# Designing a minibinder for an L7Ae-family ribosomal protein

The target is an L7Ae/L30e/S12e/Gadd45 family ribosomal protein from Negativibacillus.

Target sequence: MSSQQQISLLSLARRAGKLVLGFDRVAEALRDGKGKGVFCTADLSEKSRKELSFTAQKYGMQPVVLAVTMDQVQHACGKRSGVIALCDEGFSKKLSQLSQLPQDPVS

Starting binder: DEEDDDDDDDEEIRFILEIFAEILDDYLSQGDESEDEERIEEMYRIFADVLRDMGNEEAVDELERLFNEYMNS

Co-folded model of the target and the binder:
């Protein structure tokens, strides 16, 4: 349920021109001050999470872990990535709220 | 003809309208001026295109009502 809403929000953000995908592009958006929120997929590797956390910390941010996978991002947004930035405060706030909902573990 | 759609489309349409309303409310709370109007108009066009692609004229009308209410406040 919450993963479907997260994907819908990402698709809307992409159409609005507020979605950034890929580690290098996300890092650039944060450096330029355009990134308002940083997120990663549930299946991002531990090494990549640590690198993203380190980079985001330089700009006073912490990545929020989503319930979605890189395959779901590719399907909804057209590019496979485990690293995401949103360049609009409204979209970023809503996505963070959706990610705070309890995640159901796969039984 | 997308007549074999089920209730999932109605739920997604409500979610889309809810997001738009929350963005409007956030901008109204900030009290900013001309920059907010340009952003809201751009988002209105994008959201309207999404709803039109889904074929729900009532949702497009509701989005327009929300947008007009903001612009007339």
């Amino acid at each position: 349920m919450s993963s479907q809403q997260q994907i819908s929000l990402l698709s809307l953000a992409r159409r609005a021109g507020k979605l950034v995908l890929g580690f290098d592009r996300v890092a650039e958006a944060l450096r330029d001050g355009k990134g308002k929120g940083v997120f990663c997929t549930a299946d991002l590797s531990e090494k990549s999470r640590k690198e993203l956390s380190f980079t985001a910390q330089k700009y006073g941010m912490q990545p929020v872990v989503l319930a979605v996978t890189m395959d779901q991002v590719q399907h909804a947004c057209g590019k496979r990535s485990g690293v995401i930035a949103l360049c609009d405060e409204g979209f970023s706030k809503k996505l963070s709220q959706l990610s705070q909902l309890p995640q159901d573990p796969v039984s | 003809d997308e007549e074999d759609d089920d209730d999932d489309d109605d739920e997604e349409i409500r979610f889309i309208l809810e997001i738009f309303a929350e963005i409007l409310d956030d901008y109204l709370s900030q009290g900013d001026e001309s920059e907010d109007e340009e952003r809201i108009e751009e988002m209105y066009r994008i959201f309207a295109d999404v709803l039109r692609d889904m074929g729900n004229e009532e949702a497009v009308d509701e989005l327009e009502r929300l947008f007009n209410e903001y612009m007339n406040s």

Every structure and outcome here is a computed prediction, and none has been tested in the laboratory.

## 1. What does D53->E do to the starting binder?

It leaves the ranking about level, so the starting design stays. D53, on the binder's second helix, has no consistent contact with the target, while the longer glutamate forms a salt bridge with the target's R15. Binder M43 also gains contact with target K18. These additions bring no clear benefit.

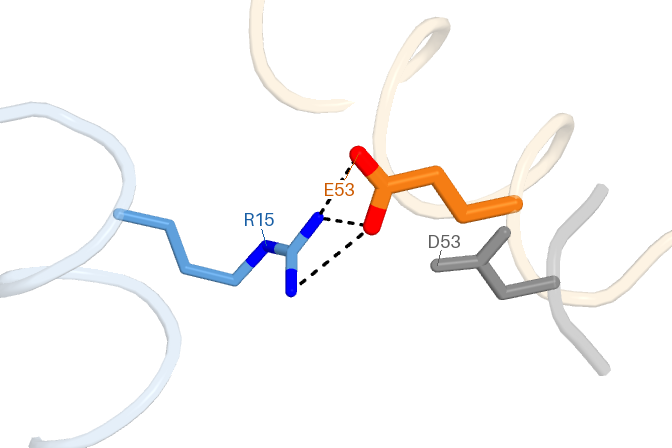
D53->E beside target R15, with the old side chain in gray, the new one in orange and target residues in blue. Only one of the repeated predictions is pictured each time, with dashes for its possible hydrogen bonds; the discussion ignores those that don't recur across predictions.

## 2. How does the binder fare with Y27->L, I46->Y and V50->R?

It ranks far lower, and the model cannot place it reliably. Before the mutations, binder Y27 hydrogen-bonds to target D88, I46 rests against target R15 and A16, and V50 against target L12 and R15. Leucine cannot make that hydrogen bond, tyrosine may crowd the helix, and arginine puts a positive charge near R15. Any of these could contribute.

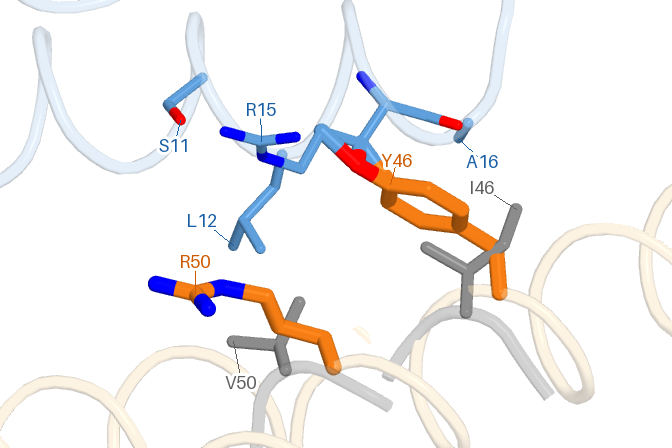
I46->Y and V50->R with target S11, L12, R15 and A16.

## 3. What comes of E18->K, E22->L and M43->L?

The variant comes out behind in the prediction, with no dependable binding position. Binder E22 had formed a salt bridge with target K94, and E18 had grazed the same lysine. Removing both acids and adding a positive charge plausibly makes the first helix less welcoming to K94. Leucine may also fit target F91 less well than the flexible M43.

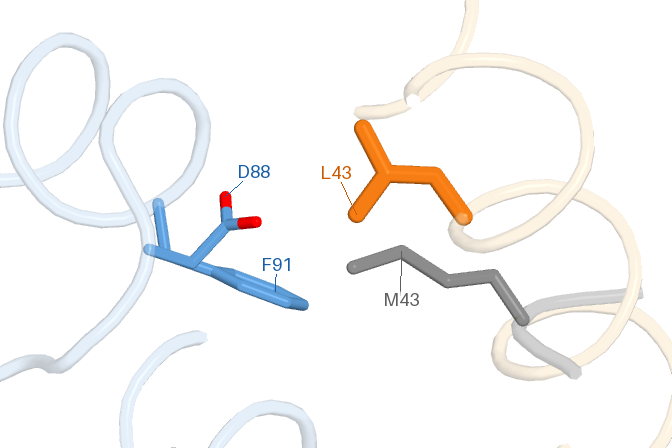
M43->L with target D88 and F91.

## 4. What happens with D26->T and S73->R?

The pair ranks higher and becomes the best design so far. On the binder's first helix, D26 only brushes target K93, whereas threonine settles against E89, G90 and K93. Shedding a negative charge near E89 and adding a methyl group may allow a closer fit. Binder M43 also gains contact with target D88, and F47 with target L12. Position 73, at the binder's end, makes no lasting contact in either form, so T26 is the likelier cause, though it is not tested alone.

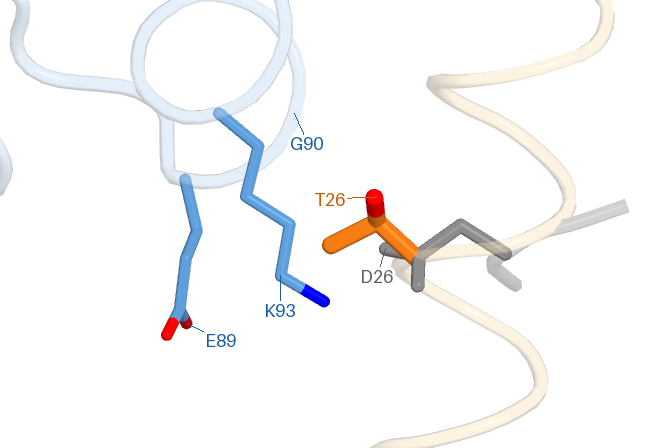
D26->T with target E89, G90 and K93.

## 5. Where do I23->A, D49->S and D53->E leave the design?

They leave it far behind in the prediction, without a reliable placement. Binder I23 had covered target G90 and F91, and alanine probably leaves a gap over this hydrophobic patch. D49 and D53 had only skimmed target R15. Since D53->E was neutral on the starting design, suspicion falls mostly on the lost isoleucine.

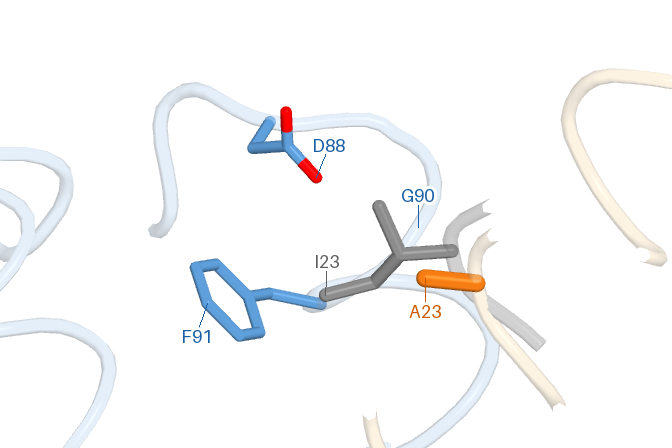
I23->A with target D88, G90 and F91.

## 6. What is the effect of R14->S, I16->V and E22->R?

The design ranks lower. Arginine at binder position 22 still lies against target K94 and adds a hydrogen bond to Q97, but the salt bridge is gone. The shorter V16 keeps only a light touch on target L12, and position 14 has no regular contact before or after. Reversing the charge beside K94 is a plausible cost.

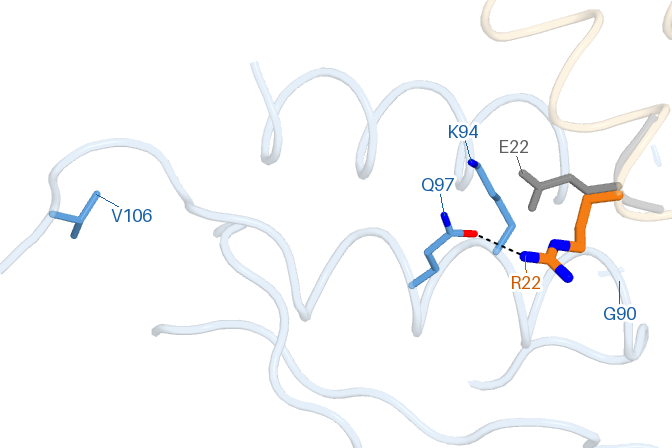
E22->R with target G90, K94, Q97 and V106.

## 7. How do F15->S, E18->I and E22->Q compare with the best design so far?

They come out behind in the prediction, and the binder shifts on the target. Binder F15 had spanned target Q5, S8 and L98, while serine just grazes S8. Neither I18 nor Q22 can keep the salt bridges that the glutamates made with target K94.

In the shifted position, binder I23 leaves target G90 and F91 for K94, T26 loses G90, and E42 approaches the like-charged target D88. Losing both an aromatic anchor and the charge pairing may be what lets the helix slide.

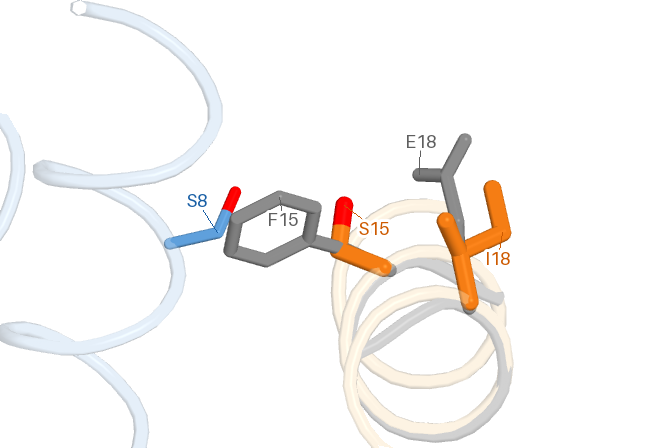
F15->S and E18->I with target S8, the old binder laid onto the new pose.

## 8. Does R14->K change anything?

The ranking is essentially unchanged, and R14 stays. Neither side chain at this first-helix position of the binder holds a contact with the target, and both are positive, so the interface probably sees little difference.

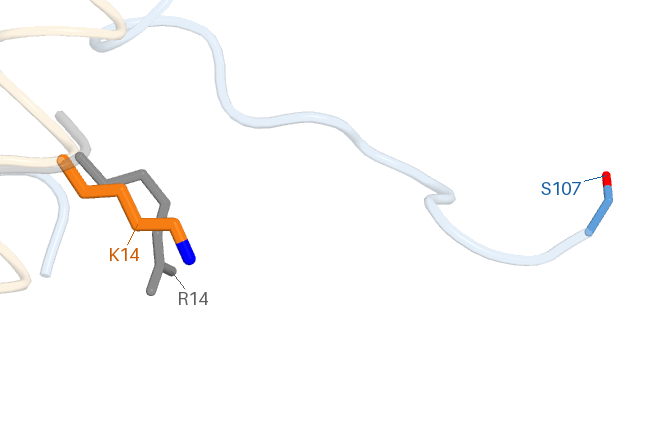
R14->K with target S107.

## 9. What follows from E22->D, G31->F and I46->T?

This variant comes out ahead in the prediction and takes over as the best design so far. Binder D22 keeps both the close contact and the salt bridge with target K94. T46, branched like isoleucine but smaller and more polar, still sits against target R15 and A16. Loop position 31 stays off the interface.

Elsewhere, binder Y27 gains packing against target D88, while M43 loses it and Q30 loses a hydrogen bond to target E89. These exchanges do not clearly explain the gain.

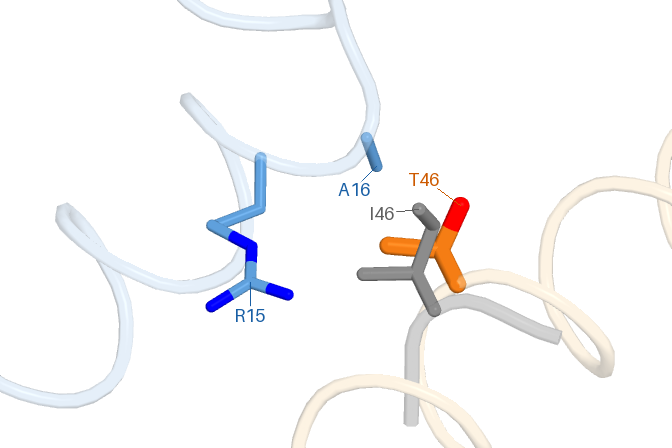
I46->T with target R15 and A16.

## 10. How does the design respond to E12->Y, T26->Q and R39->S?

It ranks far lower. Binder Q26 touches target K93 but gives up threonine's fit against E89 and G90. S39 replaces an unfavorable approach to target K18 with a hydrogen bond, yet forfeits arginine's salt bridge to D88. Y12 only skims target S8 and L12.

Binder E18 and D22 also lose interactions with target K94, and V50 loses target L12. The losses around D88 to G90 may loosen the wider interface.

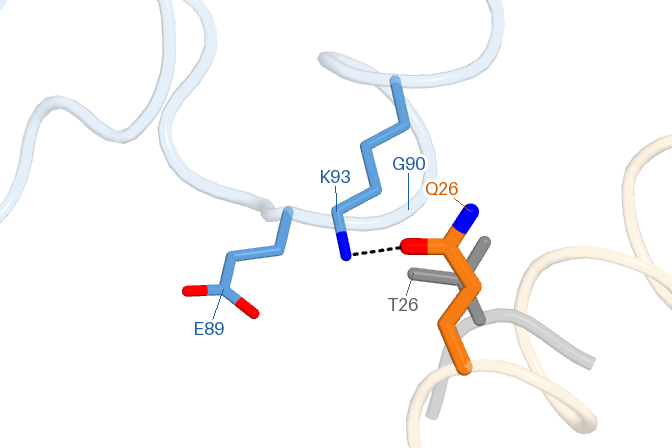
T26->Q with target E89, G90 and K93.

## 11. What do Q30->H, M43->F and V50->I bring?

They bring a lower rank. Binder F43 reaches target A16, K18 and D88 as well as F91, which methionine already touched, and I19 gains target L12. However, I50 keeps target R15 while losing L12, and loop position 30 still only brushes target E89. The larger side chains may disturb how the second helix sits, so broader contact need not mean a better fit.

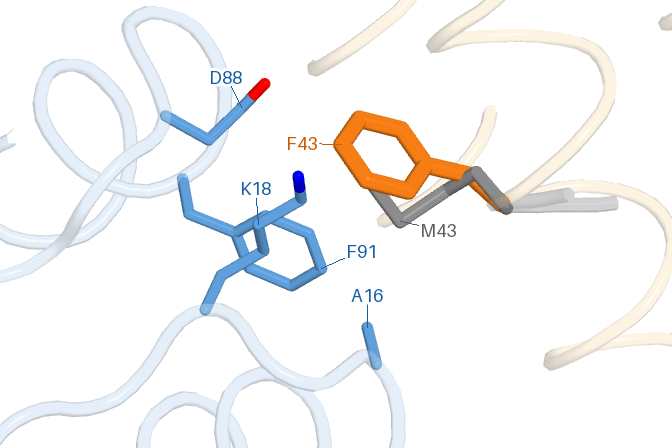
M43->F with target A16, K18, D88 and F91.

## 12. What does I19->S do on its own?

It ranks higher and is carried forward. Binder I19 had pressed against target L9 and K94, whereas serine makes only glancing contact with L9, L12 and K94. Meanwhile, binder F15 gains target L9, and E12 forms a hydrogen bond to target S8. The gain belongs to this one mutation, perhaps because a smaller side chain lets its neighbors on the first helix settle closer.

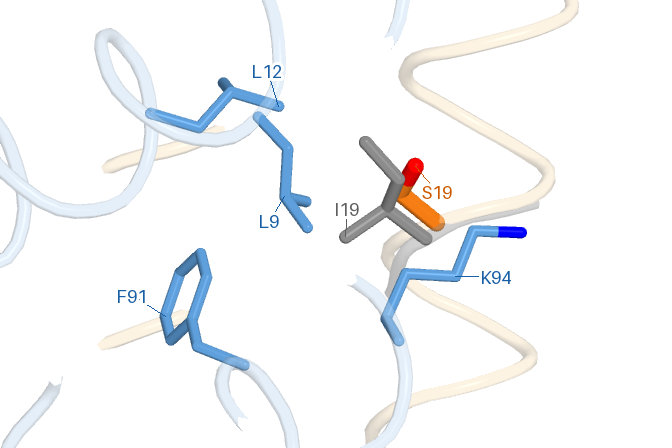
I19->S with target L9, L12, F91 and K94.

## 13. What becomes of the binder with F15->N, T46->W and V50->Q?

It falls far behind in the prediction, and its position becomes uncertain. Binder F15 had lain across target Q5, S8, L9, K94 and L98, a surface that the smaller, polar asparagine is unlikely to cover. Tryptophan may be too bulky beside target R15 and A16, and glutamine removes valine's hydrophobic contact with target L12. Their separate effects cannot be told apart.

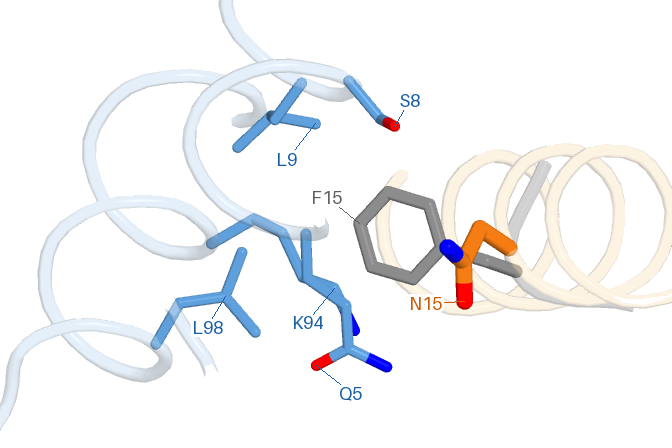
F15->N with target Q5, S8, L9, K94 and L98, the variant laid onto the earlier design's pose.

## 14. How do I23->R, F47->L and D49->E turn out?

The variant ranks far lower, and no trustworthy complex emerges. Binder I23 had met target G90 and F91, and F47 had linked target L12 and F91. A long, charged arginine and a smaller leucine probably spoil this hydrophobic center. D49 had only grazed target R15 and its replacement keeps the charge, making it a less likely cause.

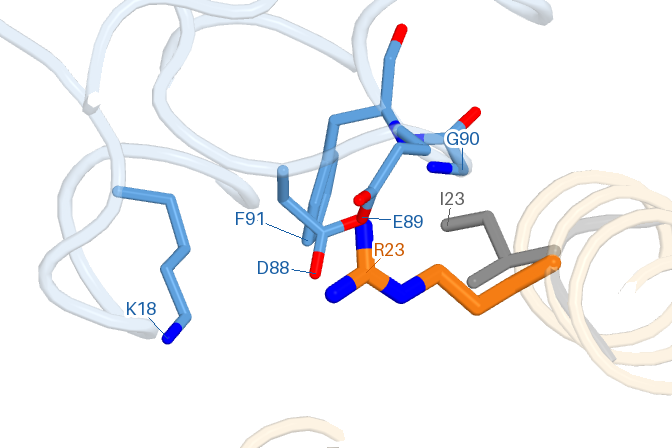
I23->R with target K18, D88, E89, G90 and F91, the variant laid onto the earlier design's pose.

## 15. What is the result of D6->R, L24->A and S29->E?

The design comes out ahead in the prediction, and all three mutations are kept. Binder S29 had no stable partner, but glutamate forms a salt bridge with target K93, while T26 loses contact with target E89. Positions 6 and 24 remain off the interface. The new charge pair is the most visible explanation, although the other mutations could act through the binder's own structure.

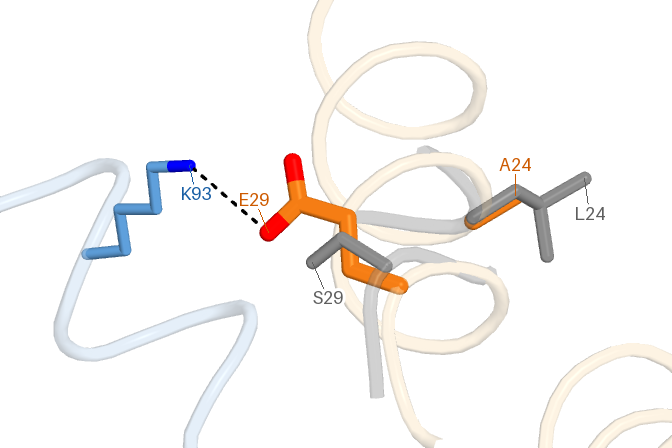
S29->E and L24->A with target K93.

## 16. Do L51->I and N72->A make a difference?

The variant ranks about even, so neither is adopted. These positions, on the binder's second and third helices, do not engage the target before or after, which fits the lack of change.

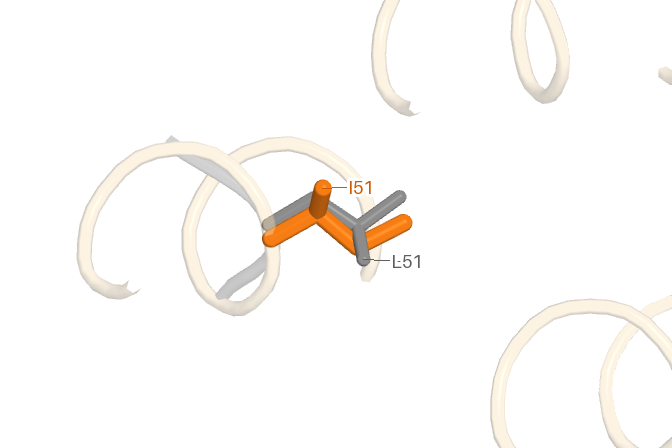
L51->I, with no target residue close enough to be drawn.

## 17. How about I16->V with Q30->E?

The prediction is roughly a tie, and the best design so far stands. Binder V16 maintains isoleucine's contact with target L12. In the binder's loop, E30 brings a negative charge near target E89, which glutamine only brushed, with no evident net cost. Valine's tolerance here suggests that it was not the main problem in trial 6.

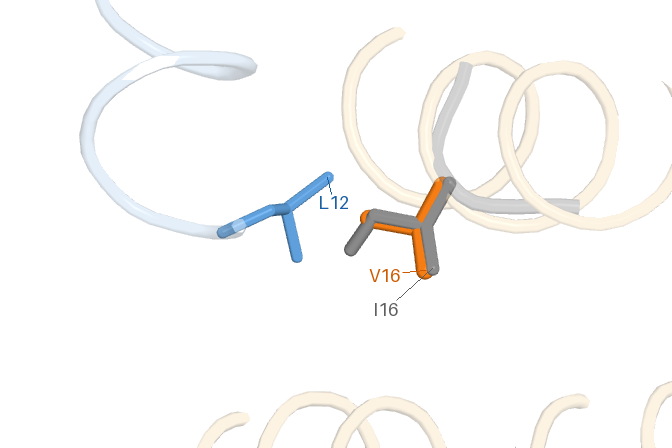
I16->V with target L12.

## Which design ranks highest, and what does this target want?

The design from trial 15 is the overall best. It ranks far higher than the start, and its interface is predicted with confidence. It carries D6->R, I19->S, E22->D, L24->A, D26->T, S29->E, G31->F, I46->T and S73->R.

Final binder: DEEDDRDDDDEEIRFILESFADIADTYLEQFDESEDEERIEEMYRTFADVLRDMGNEEAVDELERLFNEYMNR

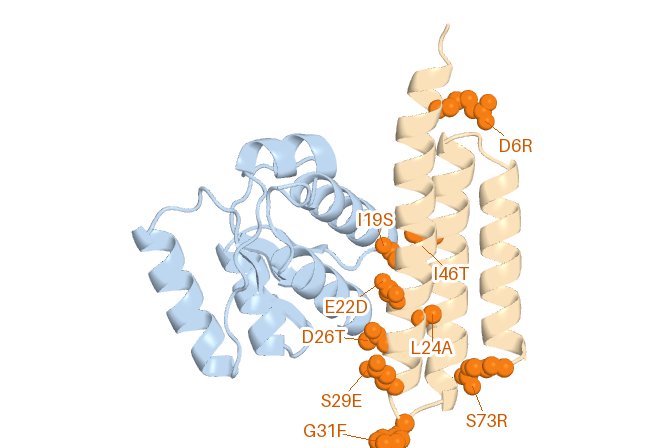
The whole final complex, with the target in pale blue, the binder in pale orange and side chains that differ from the start as orange spheres.

The predictions favor a hydrophobic center built from two binder helices. On the first, aromatic F15 covers target Q5, S8, L9, K94 and L98, isoleucine or valine at 16 meets L12, and I23 covers G90 and F91. On the second, M43 and F47 meet target F91, while F47 and V50 meet L12.

They also favor compact side chains at certain binder positions: serine at 19, threonine at 26 against target G90 and K93, and threonine at 46 against target R15 and A16.

Around this center, the modelled interface pairs opposite charges. Binder D22, E29 and D53 meet target K94, K93 and R15 respectively, and binder R39 meets target D88 and E89. Binder Y27 and E12 add hydrogen bonds to target D88 and S8.

The predictions disfavor small polar residues at binder position 15, alanine or arginine at 23, loss of the acid at 22, large aromatics at 46, and the replacements tried at 27, 39, 43, 47 and 50. These warnings come from combined mutations, so each is provisional. Overall, the predictions favor keeping the hydrophobic anchors, leaving them room to settle and matching the charges around them.